The site on coenzyme PQQ synthesis protein D (PqqD) from Pseudomonadota posed a problem of mixed chemistry. Its strands and loops set leucine, valine and proline among lysine, arginines and glutamate, so a binder had to cover nonpolar surface without stranding charged groups away from water. All structures here were computed, and each verdict came from a prediction, with no affinity measured.

Target sequence: MNAEAPRTRTMVVPASKPGLPTHIKLRHDAGRGRWHVLAPERVFEPDPIAVEILKRCDGATSVEEIATALAKEYNAPLQEILADTISMLQELSDKGVVKA

Starting design, a helical minibinder of 93 residues: SIEEEVEEDVKFIEGAVDYLEKKDLSPERKALLGKGFMVNILFDEEDIENFPEIQEFAKKVDKALEEEKTLKKVMEKVKEPFIEVLRKFLEAQ

The predicted pose of the binder on its target:
Amino acid sequence: MNAEAPRTRTMVVPASKPGLPTHIKLRHDAGRGRWHVLAPERVFEPDPIAVEILKRCDGATSVEEIATALAKEYNAPLQEILADTISMLQELSDKGVVKA
Amino acid sequence: SIEEEVEEDVKFIEGAVDYLEKKDLSPERKALLGKGFMVNILFDEEDIENFPEIQEFAKKVDKALEEEKTLKKVMEKVKEPFIEVLRKFLEAQ
């Protein structure tokens, strides 16, 4: 129902510098060509766009910089990529997969 | 490098211990999840079947879970064996 933190929700904004909590690991299974997110209670396979965003979540790169790189790489409109990146990162942050 | 991968996996396991210790879970549920992420998240079923050192490590985790009251103390007991088995496994790949 509600994935938000009880008192405060960390909002993902263009200046945010997302990273992975220490209990979350992005792993590449090169043999099968798949990516997994490892968490203490579960493992899941992010979709390809989420993988590209997560690979850049190093705690030092802003959401705006991530979106700019992806817009260039995919030859796509920056405004659309930025909105999608913020939306996806907000969802991941609400689930505790990313810390902004 | 193998050493960087070992460091990342140790940080992941230590982070998972911290995360689970803060959860409002029964001691039995914490032990079950602790066994799962210390052994089964990083090593799949085929790895465990084909690499006896992982099976030996899993027994050390079981013993530590029987002896200790917290996952932090379990991890303290199995950290060196974990690093050793992980290094051997990665070198064999």

Every swap was made in the binder, and each variant was built on and compared with the working design, the best one up to that point.

## Variant 1: position 12

The way I read the prediction, p.Phe12Tyr was a large loss for binding. In helix 1, Phe12 had nestled against target His23, Ile24, Lys25 and Leu38, whereas the tyrosine variant could not be placed reliably. I inferred that a hydroxyl at the ring's tip was poorly accommodated.

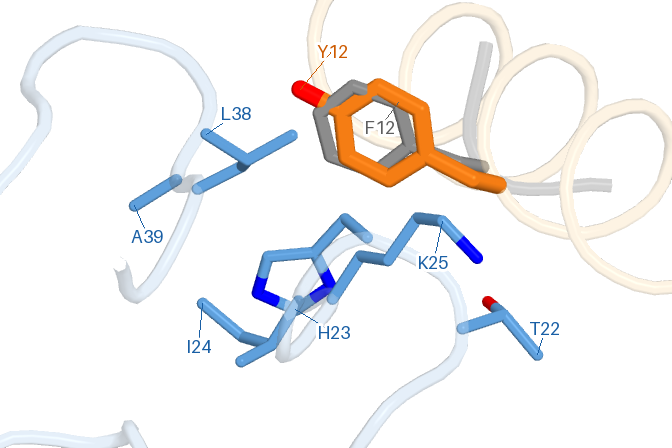
The p.Phe12Tyr swap, old side chain gray and new orange, with target residues in blue, including His23, Ile24, Lys25 and Leu38. Each close-up shows one of several predicted models, with close polar atoms joined by dashes; the text goes by what most predictions agree on, which may be fewer bonds.

## Variant 2: position 19

The p.Tyr19Gln variant was predicted to engage the target far less strongly than the working design did. Tyr19, further along helix 1, had rested on target His23 and Pro40; with glutamine, no dependable arrangement emerged. A flexible amide probably could not replace a broad aromatic face against those rings.

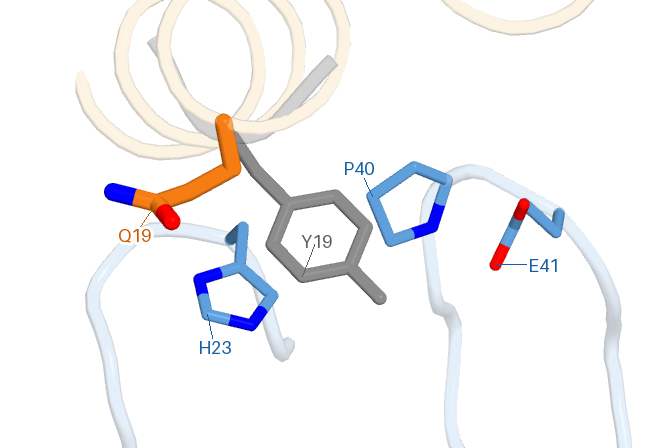
The p.Tyr19Gln variant overlaid on the earlier design's pose, beside target His23, Pro40 and Glu41.

## Variant 3: position 9

With p.Asp9Pro, the modelled complex formed far less readily. Asp9 had made a salt bridge to target Lys25, and the variant's placement was uncertain. Proline removed both the charge and a backbone hydrogen-bond donor, so it may also have distorted helix 1.

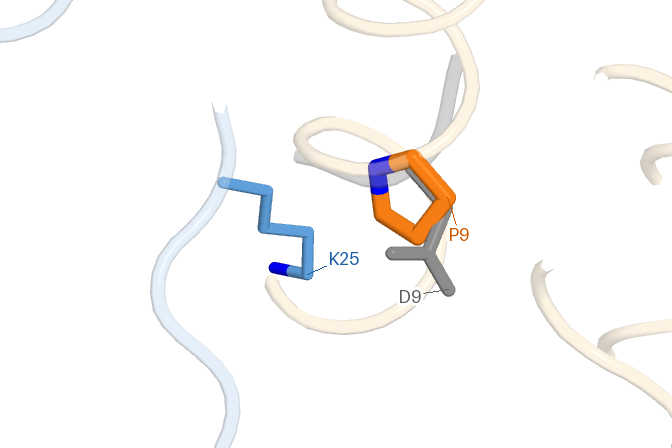
The p.Asp9Pro variant overlaid on the earlier design's pose, beside target Lys25.

## Variant 4: position 41

The binder bearing p.Ile41Gly badly underperformed the working design in predicted binding. Ile41 had reached from helix 2 to target strand residues Leu38 and Val43, and glycine gave no convincing complex. Removing the side chain plausibly uncovered that nonpolar patch and loosened the helix.

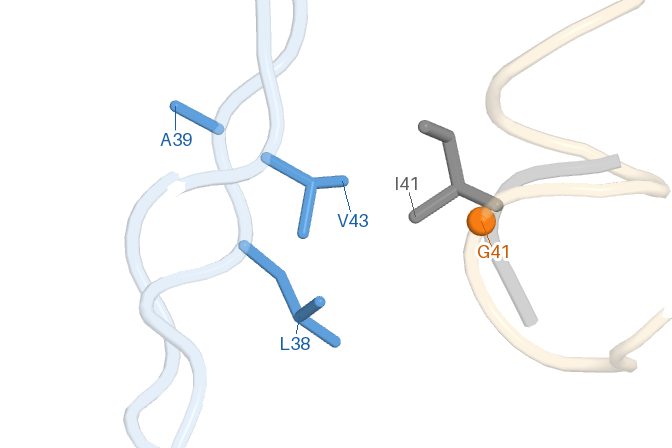
The p.Ile41Gly swap with target Leu38, Ala39 and Val43.

## Variant 5: position 12

For p.Phe12Asn, computed binding deteriorated sharply. Phenylalanine's packing against target His23, Ile24, Lys25 and Leu38 gave way to an unresolved binding mode. Asparagine was probably too small and polar to span that surface.

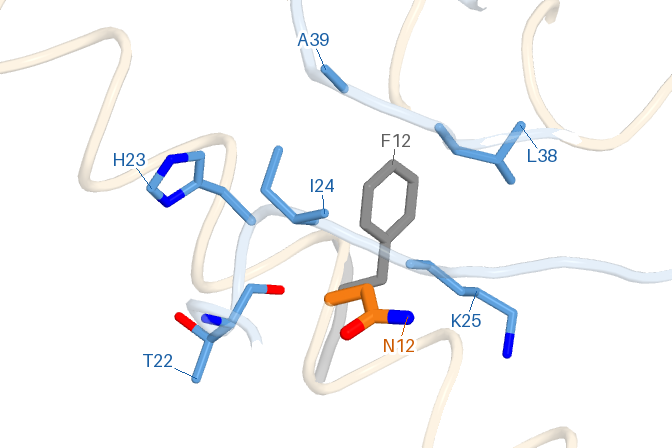
The p.Phe12Asn variant overlaid on the earlier design's pose, near target His23, Ile24, Lys25 and Leu38.

## Variant 6: position 16

As I saw it, p.Ala16Met was a loss for predicted binding. Ala16 in helix 1 had sat against target Pro40, while the methionine variant found no trustworthy fit. The longer side chain may have kept the helix from approaching closely.

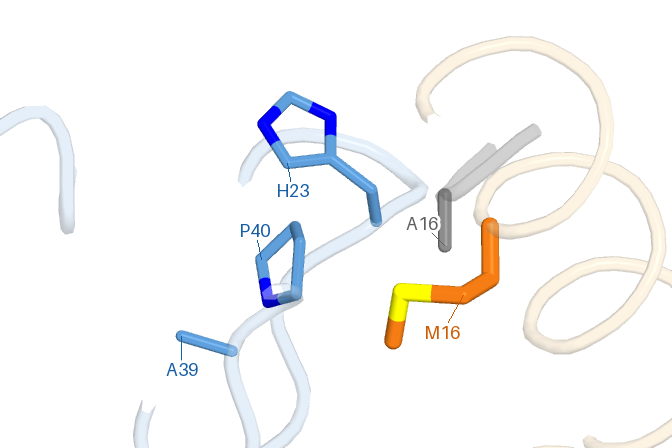
The p.Ala16Met swap with target His23, Ala39 and Pro40.

## Variant 7: position 11

The p.Lys11Gln variant was expected to engage the target about as strongly as the working design did. Both side chains only grazed target Thr22 from helix 1, suggesting that this charge mattered little. The swap was not kept.

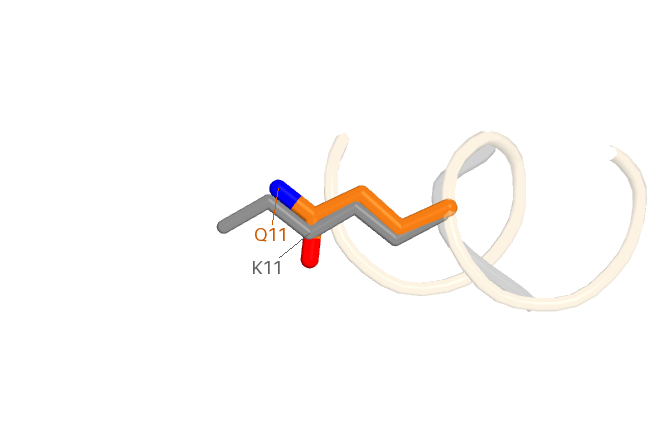
The p.Lys11Gln swap, with no target residue near enough to draw.

## Variant 8: positions 23 and 41

Upon p.Lys23Asn + p.Ile41Gln, the modelled complex formed about as readily. The binder's loop residue Lys23 had brushed target Glu41, and asparagine made no lasting contact. Binder Gln41 retained packing against target Val43, gave up Leu38 and hydrogen-bonded to the Ala39 backbone, while binder Phe12 lost target Ile24. Gains and losses may have cancelled, and the starting sequence remained the working design.

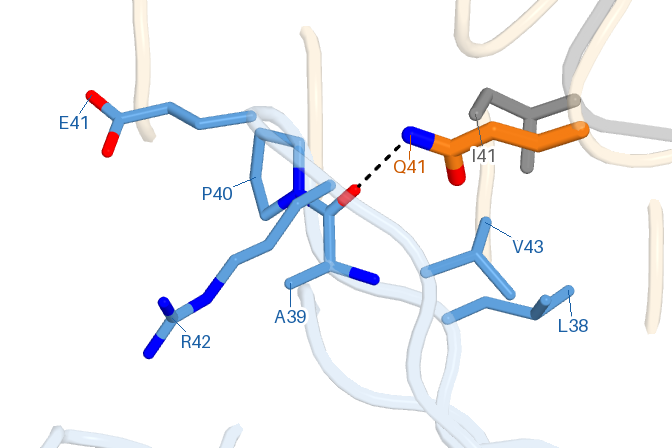
The p.Ile41Gln swap with the target stretch from Leu38 to Val43.

## Variant 9: positions 12 and 41

The binder bearing p.Phe12Trp + p.Ile41His outperformed the working design in predicted binding. Trp12 kept phenylalanine's partners, added target Ala39 and hydrogen-bonded to the target backbone at His23 and Leu38. His41 kept isoleucine's contact with target Val43, exchanged Leu38 for Glu41 and Arg42, and hydrogen-bonded to the Ala39 backbone. Binder Leu42 also gained packing against target Arg27.

Rings that combine packing with hydrogen bonding seemed to suit this accessible backbone, although neither swap could be credited alone. Both were carried forward.

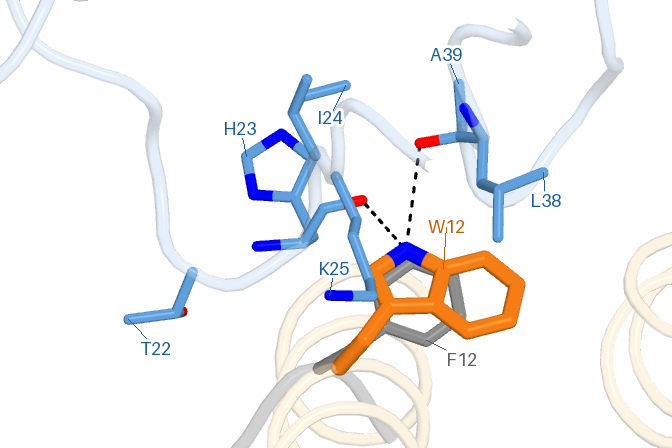
The p.Phe12Trp swap with target residues including His23, Lys25, Leu38 and Ala39.

## Variant 10: position 86

For p.Leu86Met, predicted binding improved greatly. Leucine and methionine alike only skimmed target Arg27 from helix 5, so the contacts did not explain the gain. Met86 joined the working design.

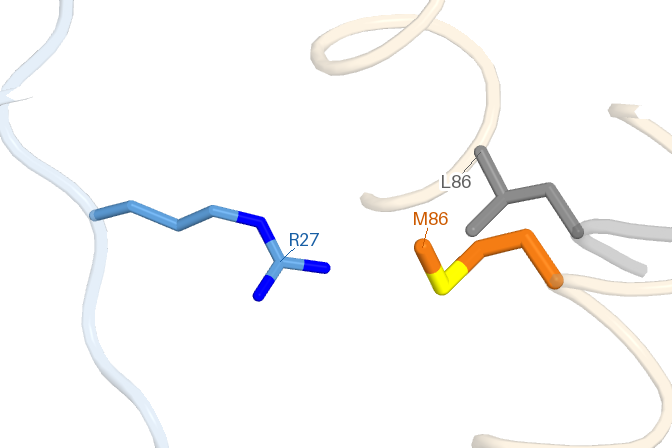
The p.Leu86Met swap with target Arg27.

## Variant 11: position 86

To my eye, p.Met86Lys was a heavy loss for computed binding. Where methionine had hardly met target Arg27, lysine brought a positive charge close to it, probably causing repulsion. Binder Leu42 traded its packing there for a backbone hydrogen bond, binder His41 lost target Glu41, and binder Asp47 lost its salt bridge to target Arg32. Met86 stayed.

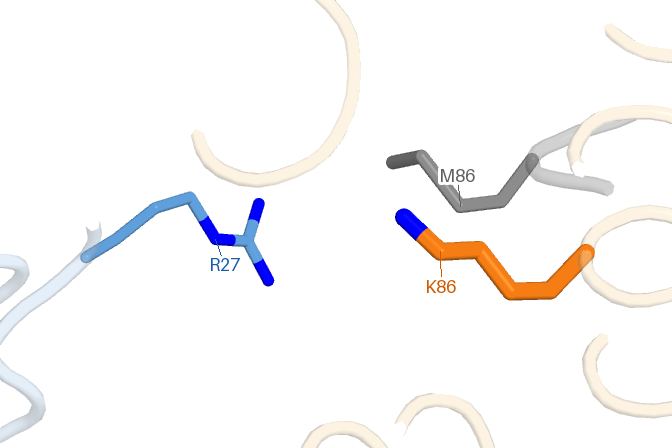
The p.Met86Lys swap with target Arg27.

## Variant 12: position 45

The p.Glu45Pro variant was predicted to engage the target about as strongly as the working design did. Neither residue made a persistent target contact from helix 3. Proline may have been tolerated because it fell at the start of the helix, but it was not retained.

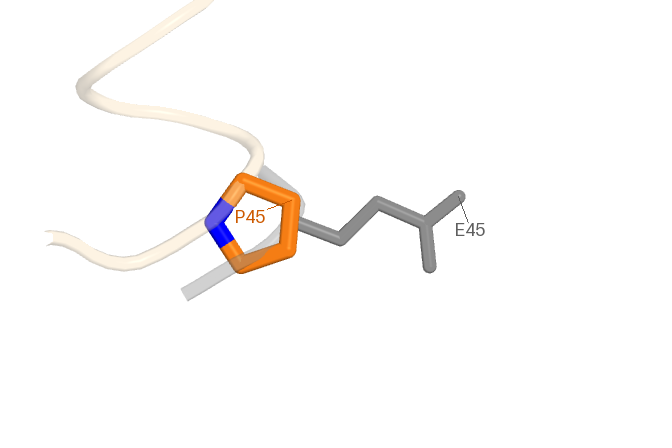
The p.Glu45Pro swap, with no target residue within drawing range.

## Variant 13: positions 19 and 37

After p.Tyr19Asn + p.Phe37Leu, the modelled complex formed far less readily. Tyr19 had covered target His23 and Pro40, and Phe37 in helix 2 had met the same proline. The variant had no reliable placement. Losing tyrosine was a plausible cause, given variant 2, but the swaps were not separated.

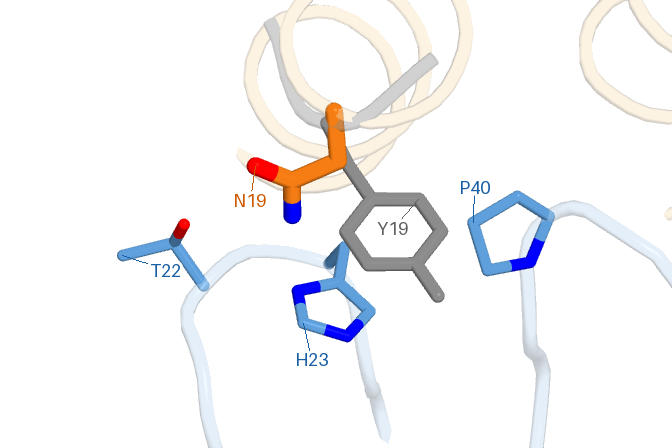
The p.Tyr19Asn swap, overlaid on the earlier design's pose, beside target Thr22, His23 and Pro40.

## Variant 14: positions 8 and 42

The binder bearing p.Glu8Asp + p.Leu42Glu fell far short of the working design in predicted binding. In helix 1, the shorter Asp8 scarcely reached target Lys25, with which Glu8 had formed a salt bridge. In helix 2, Glu42 replaced leucine's packing against target Arg27 with a salt bridge. Binder His41 lost target Pro40 and Glu41, and binder Asp47 lost target Arg32. The new ion pair apparently could not offset these losses, though blame could not be assigned to either swap.

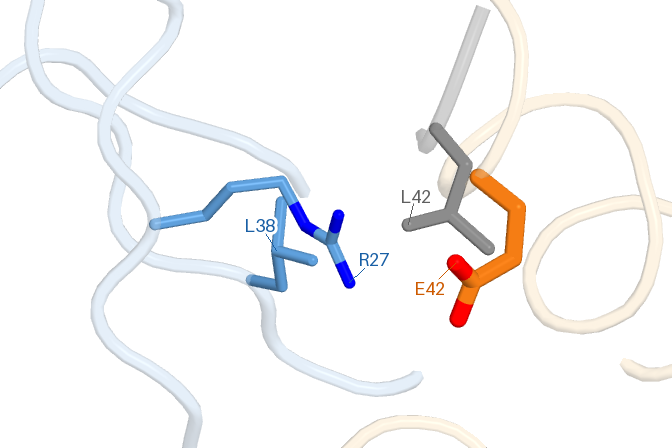
The p.Leu42Glu swap with target Arg27 and Leu38.

## Variant 15: position 41

For p.His41Leu, expected binding deteriorated. Leucine still lay against target Arg42 and Val43, but lacked histidine's contacts with Pro40 and Glu41 and its hydrogen bond to the Ala39 backbone. Binder Asp47 lost its bridge to target Arg32, although a like-charge approach between binder Asp44 and target Asp29 also disappeared. Nonpolar packing alone seemed a poorer match here, and His41 stayed.

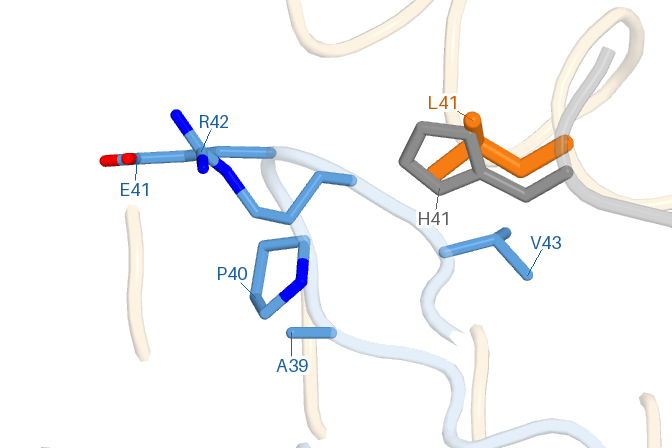
The p.His41Leu swap with the target stretch from Ala39 to Val43.

## Variant 16: position 42

By my reading, p.Leu42Trp was a large loss for predicted binding. Leu42 had leaned on target Arg27, while tryptophan left the binder without a well-defined position. The bulky indole may have crowded the target's strand.

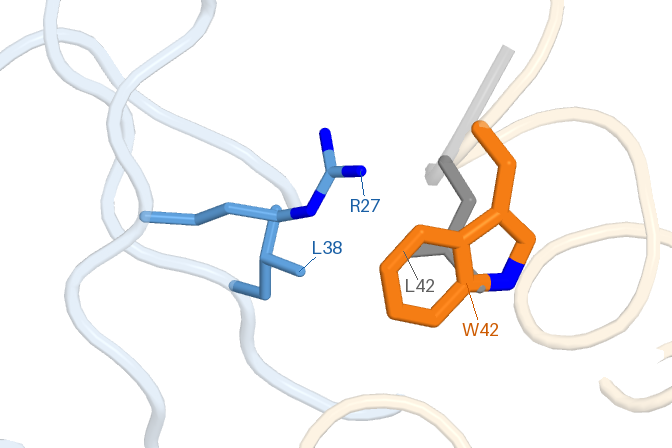
The p.Leu42Trp swap with target Arg27 and Leu38.

## Variant 17: position 37

The p.Phe37Val variant was predicted to engage the target more strongly than the working design did. Valine, like phenylalanine, met target Pro40. Binder His41, a turn along helix 2, moved its hydrogen bond from the backbone of target Ala39 to that of Pro40 and stopped packing against target Pro40 and Glu41. The smaller side chain may have let the helix settle more comfortably, and it was kept.

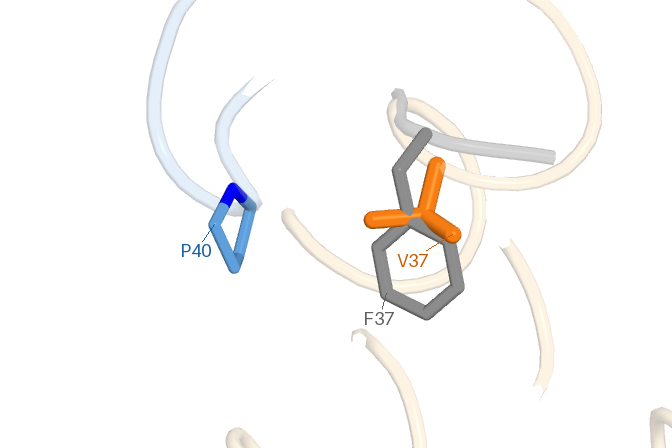
The p.Phe37Val swap with target Pro40.

## The resulting design

The best design overall carried p.Phe12Trp + p.Phe37Val + p.Ile41His + p.Leu86Met. Its predicted binding far exceeded that of the start, and its interface was modelled with confidence.

Final sequence: SIEEEVEEDVKWIEGAVDYLEKKDLSPERKALLGKGVMVNHLFDEEDIENFPEIQEFAKKVDKALEEEKTLKKVMEKVKEPFIEVMRKFLEAQ

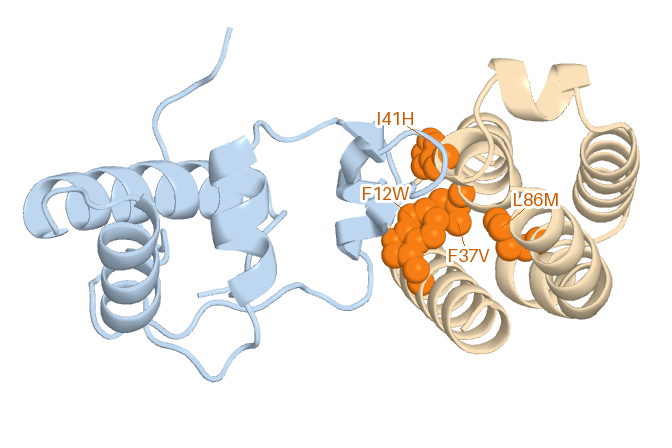
The whole final complex, with the target pale blue, the binder pale orange and side chains that differ from the start as orange spheres.

## What the target wanted

The predictions favored a large aromatic at binder position 12, across target His23 to Lys25, Leu38 and Ala39, and a side chain at binder position 41 that both covered target Val43 and hydrogen-bonded to nearby backbone. Tryptophan and histidine together served best. Around target Pro40, they favored a small Ala16, an aromatic Tyr19 and a compact Val37 in the binder. Binder Leu20 and Leu33 added packing against target Pro40 and Glu41, respectively, but were never varied.

Acidic binder residues met the target's positive charges in the final model: Glu8 paired with Lys25, Asp9 now with Arg27, and Asp44, Glu46 and Asp47 with Arg32. Near target Arg27, the predictions preferred binder Leu42 and, for unclear reasons, Met86.

On the binder, they argued against tyrosine or asparagine at 12, losing the ring at 19, glycine or leucine at 41, extra bulk at 16 or 42, proline at 9, and a positive charge at 86.